Researcher: The target is the C2 B9-type domain of Xenopus laevis B9 domain-containing protein 1. The site spans several beta strands and their adjoining loops.

Target sequence: FLLNVSGQIESAEFPEFDDLYCKYSFVYGHDWAPTSGIEEGISQITSKSQGGKQTLVWNFPVEITFKSTNPYGWPQIVISVYGPDVFGNDVVRGYGAVHLPFTPGRHTRTIPMFVPESS

Starting antibody Fv: VH: QVQLVQSGAEVKKPGSSVKVSCKASGGSFSKYITSWVRQAPGQGLEYLGWILLLIDNVKYNEKFKGRVTITADKSTSTAYMELSSLRSEDTAVYYCARQLPPFIEDIDNDAYWGQGTMVTVSS VL: DVVMTQSPLSLPVTLGQPASISCRSSQSLDDSNGNSGFYWFQQRPGQSPRRLIYKVSNRDSGVPDRFSGSGSGTDFTLKISRVEAEDVGVYYCMQLSMLSGTFGQGTKLEIK

Modelled complex:
């Protein structure tokens, strides 16, 4: 069977950080293979709006198709988020993963982010 | 299947550095955490740090953070651990190991350890 | 760093009898999804370690069903329902929470 996914990485909330971009990639079981689309991408840098909202908006497109004979190892999208430190170097600010939807239709997912401890 | 092959045993003097390699054969490289672990003679396991290319990140045990460097080369599927300013108490077998990171839901249950690399530090 | 404390450190057991090993972490290992980056390893004499249990309770391939893991938060347990001669070795708990990992001290399992 085929799994066709079309959507976007809409936005994130990171109260302590601004000027962030995201990277996506996929992980999947041995019986899965991508047949078309893009397996990884890096978004533009975005900033929080003036005037109160703390939401970082990317609206970064994602389109990929997988084939498989086995639902085991269902694909996950892995998202990592980067921004500048005090020296201007890009560092990881958060990361997380979620399974691609198991059912047809329109889905919205919120991915909890694991935040690296600063040293 | 996946096999982790480490570089050979080394004898080093105090104050020098050692770099141990860990080459993976077969399978995907970037999605796995590669961990470095050591075991001094007659002692337990001690964690040095890990690298995960999937999220471009490295973490070190604070005990070693000033002396250990962990890197990887995706094109050769090889991870490296370098320990500097060696002391006699750094004499140990050094292991690399691989498994999925905890934030990834299981897509396989593959976990592998290298054969170990004996590093002896003596004057 | 997260400290992992095992009990007991030495475990003599009669063949065919159950064994139980405890591991306690200095802080909760549960993530926001209820998962824990907690693992059990076995090291037989003269061998590299091998993973027995991943994410608290899942047995690795080839691990006999007499091994089971349980726990959450800060308290975790490895059980062997019937100890066999091949089970001799040292057992380690480990956390991997995307900080640097840490091992417990090890529990040496011996046949009396």
């Amino acid at each position: 069977f085929l799994l066709n996914v079309s959507g976007q990485i809409e936005s994130a909330e990171f109260p302590e950080f601004d000027d962030l971009y995201c990277k996506y990639s996929f992980v999947y079981g041995h019986d899965w293979a991508p047949t078309s689309g893009i397996e990884e991408g890096i978004s533009q840098i975005t900033s929080k709006s003036q005037g109160g909202k703390q939401t970082l908006v990317w609206n970064f497109p994602v389109e990929i198709t997988f084939k498989s004979t086995n639902p085991y190892g269902w694909p996950q999208i892995v998202i990592s988020v980067y921004g500048p430190d005090v020296f201007g170097n890009d560092v990881v600010r958060g990361y997380g993963a979620v399974h691609l939807p198991f059912t047809p239709g329109r889905h919205t997912r919120t991915i909890p982010m694991f935040v690296p401890e600063s040293s | 299947q996946v096999q982790l092959v480490q570089s050979g045993a080394e004898v080093k003097k105090p104050g020098s550095s050692v770099k141990v390699s860990c080459k993976a054969s077969g399978g995907s490289f970037s999605k796995y955490i590669t961990s470095w672990v050591r075991q001094a003679p007659g002692q337990g396991l001690e964690y040095l740090g890990w690298i995960l290319l999937l999220i471009d990140n490295v973490k070190y045990n604070e005990k070693f953070k000033g002396r250990v460097t962990i890197t990887a080369d995706k094109s050769t599927s090889t991870a490296y651990m370098e320990l500097s300013s060696l002391r006699s108490e750094d004499t140990a077998v050094y292991y690399c190991a691989r498994q999925l990171p905890p934030f990834i839901e299981d897509i396989d249950n593959d976990a592998y350890w290298g054969q170990g690399t004996m590093v002896t530090v003596s004057s | 760093d997260v400290v992992m404390t095992q009990s007991p450190l030495s475990l003599p057991v009669t063949l065919g009898q159950p064994a139980s090993i405890s591991c306690r972490s200095s802080q909760s290992l549960d993530d926001s999804n209820g998962n824990s980056g907690f693992y059990w390893f076995q090291q037989r004499p003269g061998q590299s370690p091998r993973r027995l249990i991943y994410k608290v309770s899942n047995r690795d391939s080839g691990v006999p069903d007499r091994f089971s893991g349980s726990g959450s938060g800060t308290d975790f347990t490895l059980k062997i329902s019937r100890v066999e001669a091949e089970d001799v070795g040292v057992y380690y708990c480990m956390q991997l929470s995307m900080l640097s990992g840490t091992f417990g001290q090890g529990t040496k399992l011996e046949i009396k």

Modeller: Every structure and binding effect here is computed, not measured. Numbering runs sequentially along each chain. Antibody residues are marked heavy or light, and unmarked residues are the target's. Each candidate is compared with the reference, the best design so far.

Researcher: Does predicted binding get worse or better with heavy S28R, N57L and N109D plus light G37L?

Modeller: Better, most likely, and all four carry forward. Heavy S28 has no stable contact, whereas arginine lies against Y28 and hydrogen-bonds to its backbone. Heavy N57 only grazes P116, whereas leucine nestles against Y95 and P116, rings that suit a nonpolar side chain. The other two positions make no lasting contact, though no mutation is isolated.

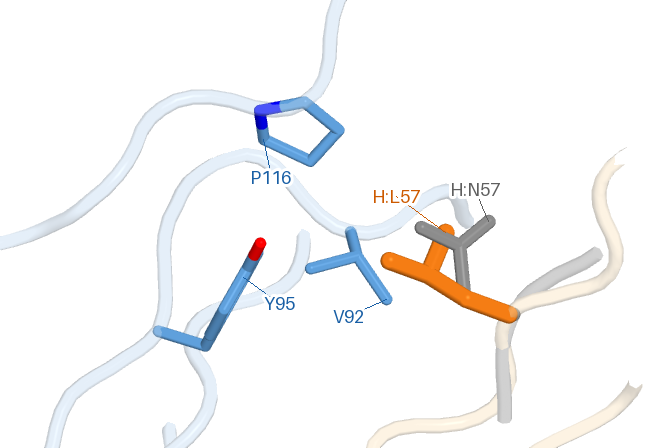
Heavy N57L beside V92, Y95 and P116, with the old side chain gray, the new one orange and target residues blue. Each close-up shows one of several predicted models, with close polar atoms joined by dashes; the discussion ignores those that don't recur across predictions.

Researcher: Say whether heavy E105I with light L99R raises predicted binding.

Modeller: It doesn't; binding is flat, so the reference stays. Heavy 105 bonds to Q76 through its backbone, which either residue can do. Light 99 already touches E117, and arginine adds a salt bridge without evident benefit here.

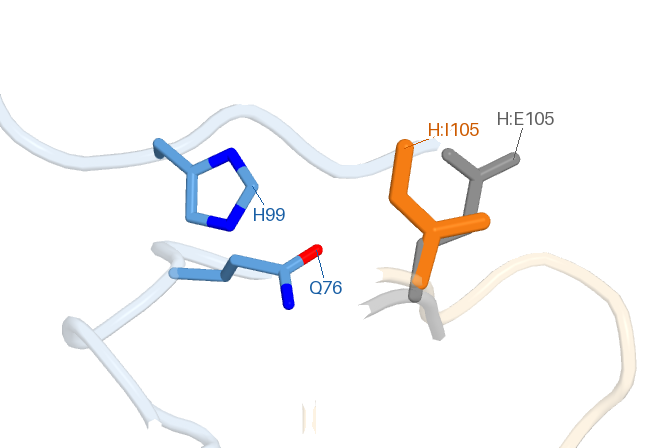
Heavy E105I beside Q76 and H99.

Researcher: Is heavy E105I with light V56A predicted to improve on the reference?

Modeller: No, roughly equal. Isoleucine keeps the Q76 bond and adds packing against H99, while light 56 has no stable partner either way. Neither mutation is kept.

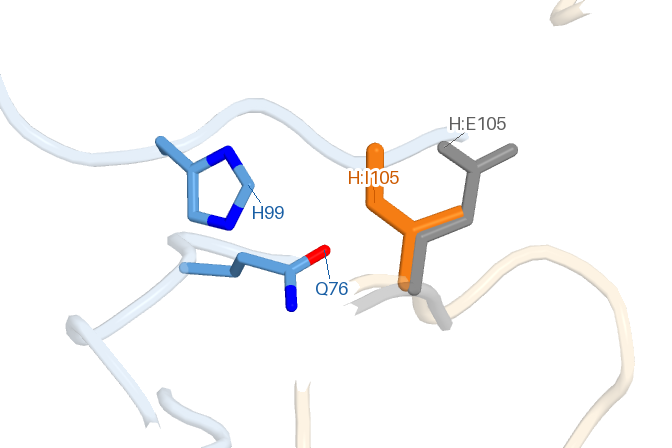
Heavy E105I with target Q76 and H99.

Researcher: With heavy R28I and D110S, is modelled binding tightened or loosened?

Modeller: Loosened, by the look of it. Isoleucine's side chain cannot donate arginine's hydrogen bond and only brushes Y28. That is the likelier cause, since heavy 110 has no persistent contact before or after.

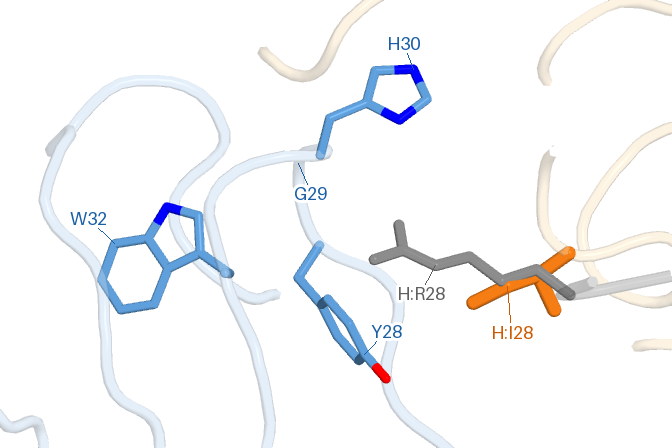
Heavy R28I beside Y28, G29, H30 and W32.

Researcher: Is binding expected to get worse or better with heavy R28S and L57D?

Modeller: Far worse, most likely. Serine gives up Y28, aspartate trades Y95 and P116 for V92, and the antibody shifts position. Placing a charge against that nonpolar patch probably compounds the lost hydrogen bond.

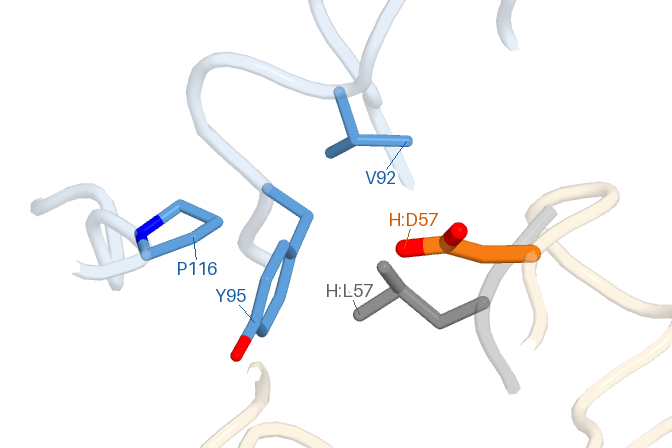
Heavy L57D beside V92, Y95 and P116.

Researcher: Say whether heavy I107P with D110L raises computed binding.

Modeller: It doesn't; it lowers it sharply. Heavy I107 covers V27, Y28 and G73, while proline touches Y72 and G73. Its short, rigid ring may both reach less far and reshape the loop. Heavy 110 still has no regular partner.

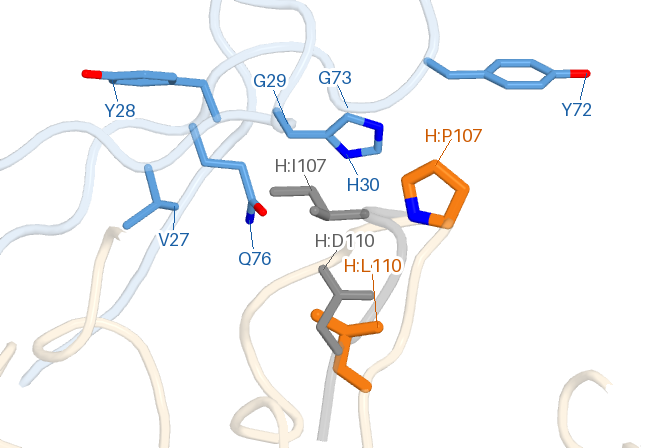
Heavy I107P and D110L with V27, Y28, Y72 and G73.

Researcher: Are heavy V58T, Q99F and E105I plus light L99R predicted to be an improvement?

Modeller: No, roughly equal, so none is kept. Heavy I105 adds H99 packing and light R99 the E117 salt bridge, but heavy I107 loses G73, so the changes may cancel. Heavy 58 and 99 make no lasting contact in either form.

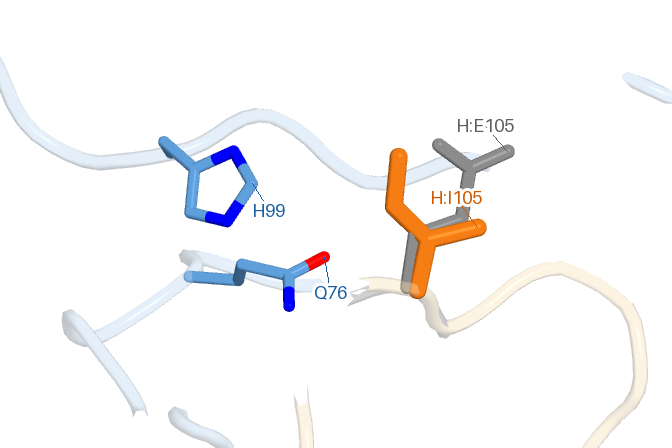
Heavy E105I near Q76 and H99.

Researcher: With light V56A and L99R, is predicted binding tightened or loosened?

Modeller: Tightened, by the look of it, and this becomes the reference. Light R99 adds charge pairing to its packing with E117, light 56 remains without a partner, and heavy R28 gains a bond to the G29 backbone. Both gains also appear in level candidates, so contacts don't fully explain this result.

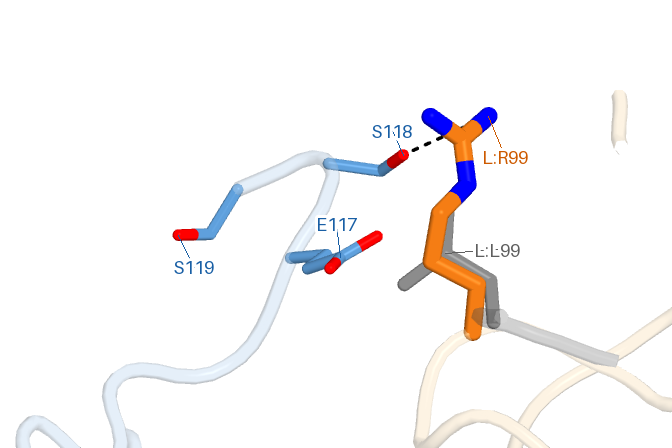
Light L99R beside E117, S118 and S119.

Researcher: Does modelled binding get worse or better with heavy I33L and E105I?

Modeller: Slightly better, most likely, and both carry forward. Heavy I105 keeps the Q76 bond and adds H99 packing. Heavy 33 has no stable contact either way, but heavy R28 now bonds to the W32 backbone and the heavy L53 backbone to K23. The benefit may be indirect, since earlier candidates with heavy E105I are level.

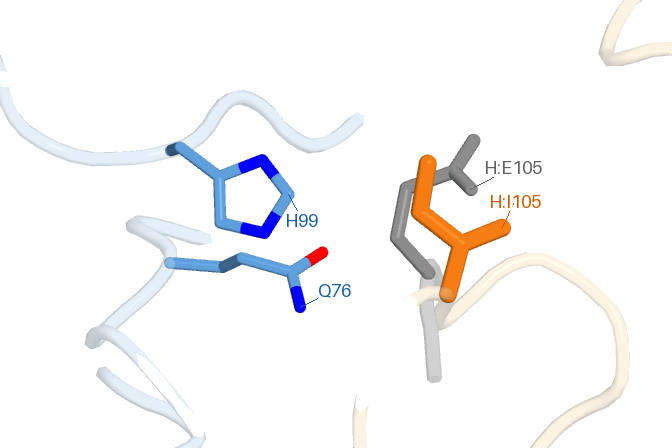
Heavy E105I alongside Q76 and H99.

Researcher: Say whether heavy I105D with I107L raises predicted binding.

Modeller: It doesn't; binding is flat and the reference stands. Aspartate loses H99 but keeps the backbone bond to Q76. Leucine covers V27, Y28 and G73 as isoleucine does, suggesting that either branched hydrophobe fits.

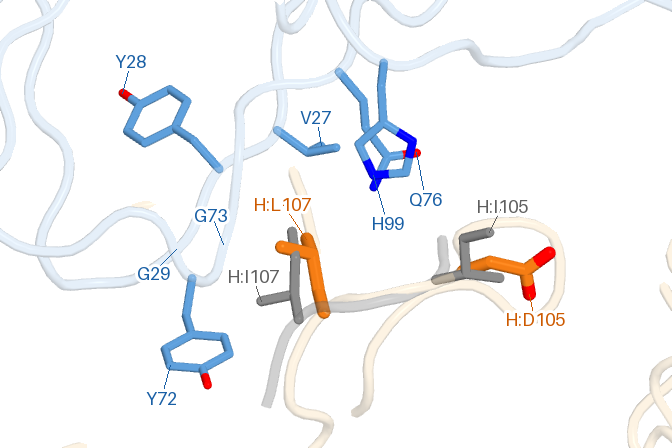
Heavy I107L and I105D with V27, Y28, G73, Q76 and H99.

Researcher: Is heavy R28I with D56L predicted to improve on the reference?

Modeller: No, a step backward. Isoleucine forfeits arginine's bonds to the backbones of Y28, G29 and W32. Leucine still rests against Y82 but lacks aspartate's hydrogen bond to it and its salt bridge with K23. Either polar loss could be responsible.

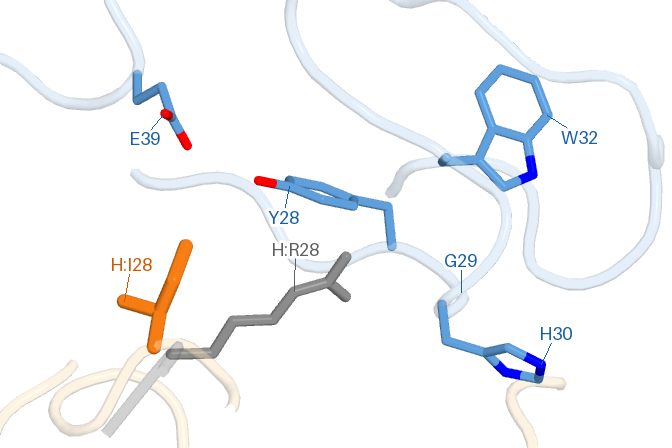
Heavy R28I with Y28, G29, W32 and E39.

Researcher: With heavy D106S and light M98G, is computed binding tightened or loosened?

Modeller: Loosened, by the look of it. Heavy 106 lets go of H99, and light 98 leaves Y95, merely skimming E117. Both smaller residues probably leave useful surface uncovered.

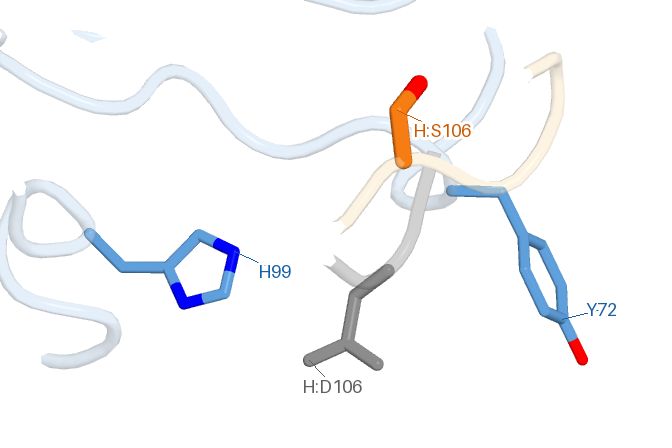
Heavy D106S beside Y72 and H99.

Researcher: Is binding expected to get worse or better with heavy R28S and F103L?

Modeller: Far worse, most likely. Serine loses all of arginine's contacts. Heavy F103 lies on V78, Y95 and A97, whereas leucine finds no stable hold. That patch may need a broad aromatic ring, though the two losses cannot be separated.

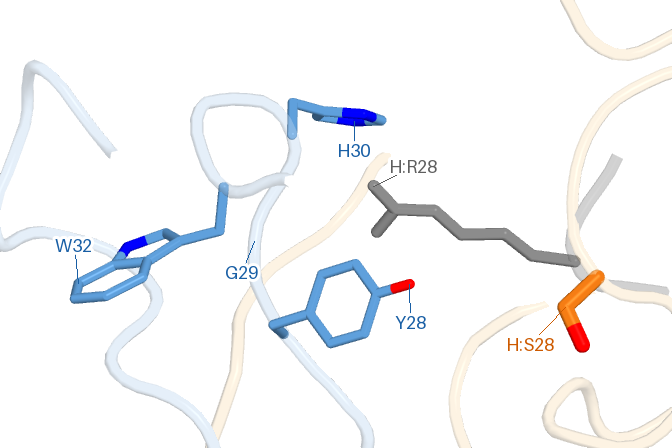
Heavy R28S beside Y28, G29 and W32.

Researcher: Say whether heavy L54W with D106Y raises modelled binding.

Modeller: It doesn't; it lowers it greatly. Tryptophan keeps V27 and V78 and adds S25, but loses the backbone bond to K23. Tyrosine spreads from H99 to V27, Y28, G73 and Q76, while heavy R28 loses its Y28 packing and W32 bond. The added bulk seems to displace more useful interactions.

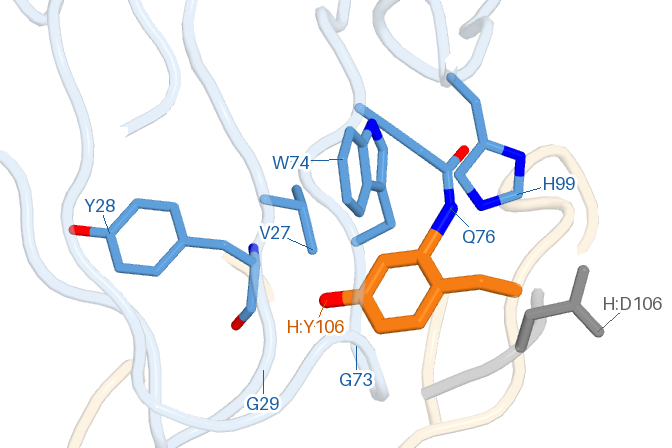
Heavy D106Y among V27, Y28, G73, Q76 and H99.

Researcher: Are heavy L53P and I107P plus light A56V and R99N predicted to be an improvement?

Modeller: No, a large step backward. Heavy P53 loses the K23 bond, heavy P107 exchanges V27, Y28 and G73 for Y72, and light N99 drops the E117 salt bridge. Light 56 stays unengaged. The prolines, which constrain the backbone, are plausible culprits.

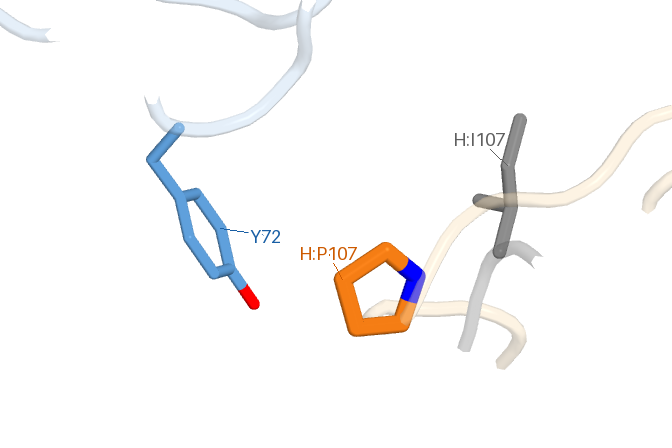
Heavy I107P near Y72, with the old binder laid onto the new pose.

Researcher: With heavy I105L and light R99N, is predicted binding tightened or loosened?

Modeller: Seemingly neither, so the reference holds. Leucine keeps the Q76 bond without H99 packing, and asparagine touches E117 without a salt bridge. Neither lost interaction appears essential.

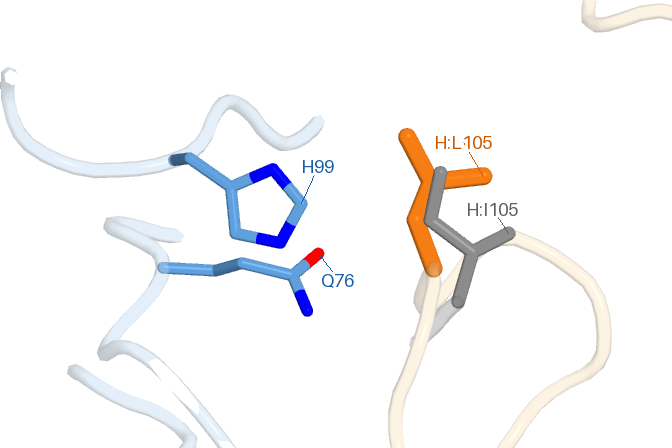
Heavy I105L beside Q76 and H99.

Researcher: Does computed binding get worse or better with heavy I105D and I107P?

Modeller: Worse, most likely. Aspartate again keeps Q76 and loses H99, while proline leaves V27 and Y28 for Y72. The same aspartate paired with heavy I107L is level, which points to proline as the cause.

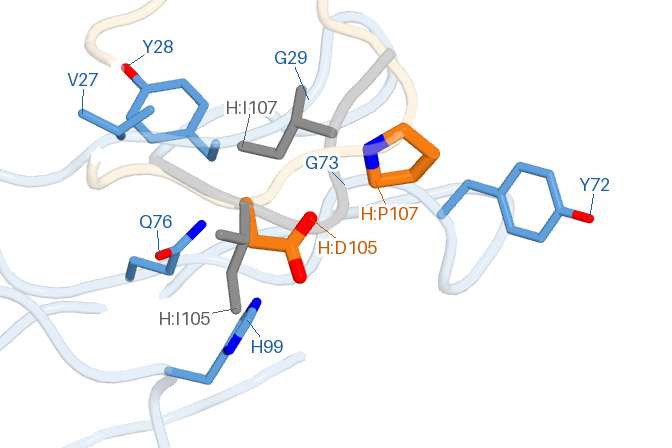
Heavy I107P and I105D with V27, Y28, Y72, Q76 and H99.

Researcher: Say whether heavy D56Y with D106F raises predicted binding.

Modeller: It doesn't; it lowers it steeply. Heavy Y56 still touches Y82 but no longer bonds to it, and the K23 salt bridge becomes a hydrogen bond. Heavy F106 moves from H99 to V27 and Y28. Lost charge pairing and crowding may both contribute.

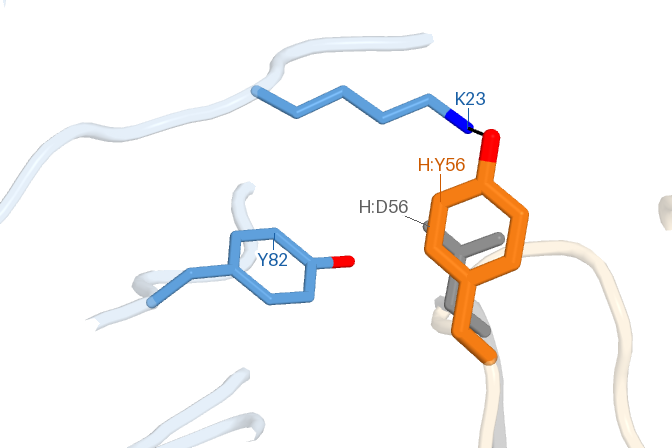
Heavy D56Y beside K23 and Y82.

Researcher: Is heavy R28S with I107P predicted to improve on the reference?

Modeller: No, a step backward. Serine abandons Y28, G29 and W32, and proline gives up V27, Y28 and G73. Its new packing and backbone bond with Y72 apparently fail to compensate.

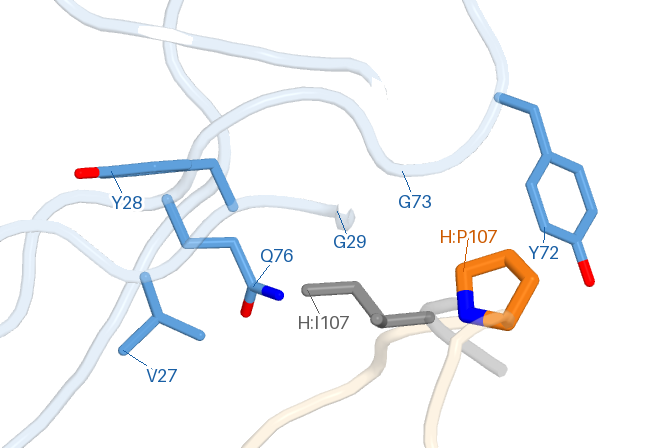
Heavy I107P with V27, Y28, Y72 and G73.

Researcher: Which design is best overall?

Modeller: The one carrying heavy S28R, I33L, N57L, E105I and N109D with light G37L, V56A and L99R. It is predicted to bind far better than the start, with a confidently modelled interface.

Its sequence: VH: QVQLVQSGAEVKKPGSSVKVSCKASGGRFSKYLTSWVRQAPGQGLEYLGWILLLIDLVKYNEKFKGRVTITADKSTSTAYMELSSLRSEDTAVYYCARQLPPFIIDIDDDAYWGQGTMVTVSS VL: DVVMTQSPLSLPVTLGQPASISCRSSQSLDDSNGNSLFYWFQQRPGQSPRRLIYKASNRDSGVPDRFSGSGSGTDFTLKISRVEAEDVGVYYCMQLSMRSGTFGQGTKLEIK

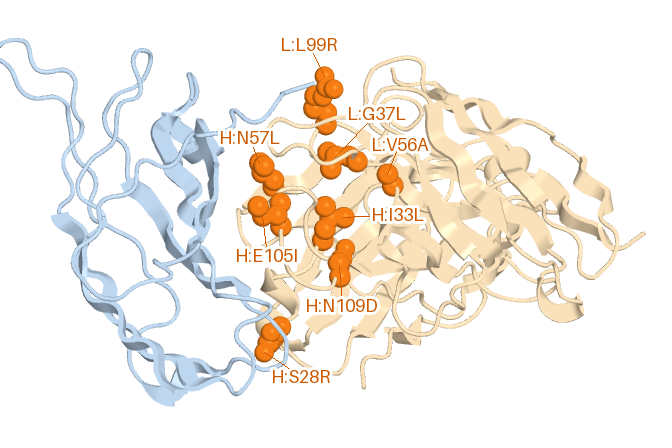
The final complex, with the target pale blue, the binder pale orange and side chains that differ from the start as orange spheres.

Researcher: What does this target want from a binder?

Modeller: The predictions favor a hydrophobic centre with polar anchors around it, although mutations come in groups, so individual roles are inferred. The centre takes leucine at heavy 54 against V27 and V78, leucine at heavy 57 against V92, Y95 and P116, and phenylalanine at heavy 103 against V78, Y95 and A97. Isoleucine or leucine at heavy 107 covers V27, Y28 and G73, and light M98 helps cover Y95.

The favored anchors are arginine at heavy 28, bonding to the target's backbone, and aspartate at heavy 56, pairing with K23 and Y82. Heavy 105 tolerates several side chains, probably because its backbone makes the Q76 bond, and the salt bridge from light 99 looks optional.

The predictions disfavor proline at heavy 107, aspartate at heavy 57, large aromatics at heavy 54, 56 or 106, shrinking heavy 106 and light 98 together, and replacing either anchor. Extra contact seems worth little when it displaces an existing fit.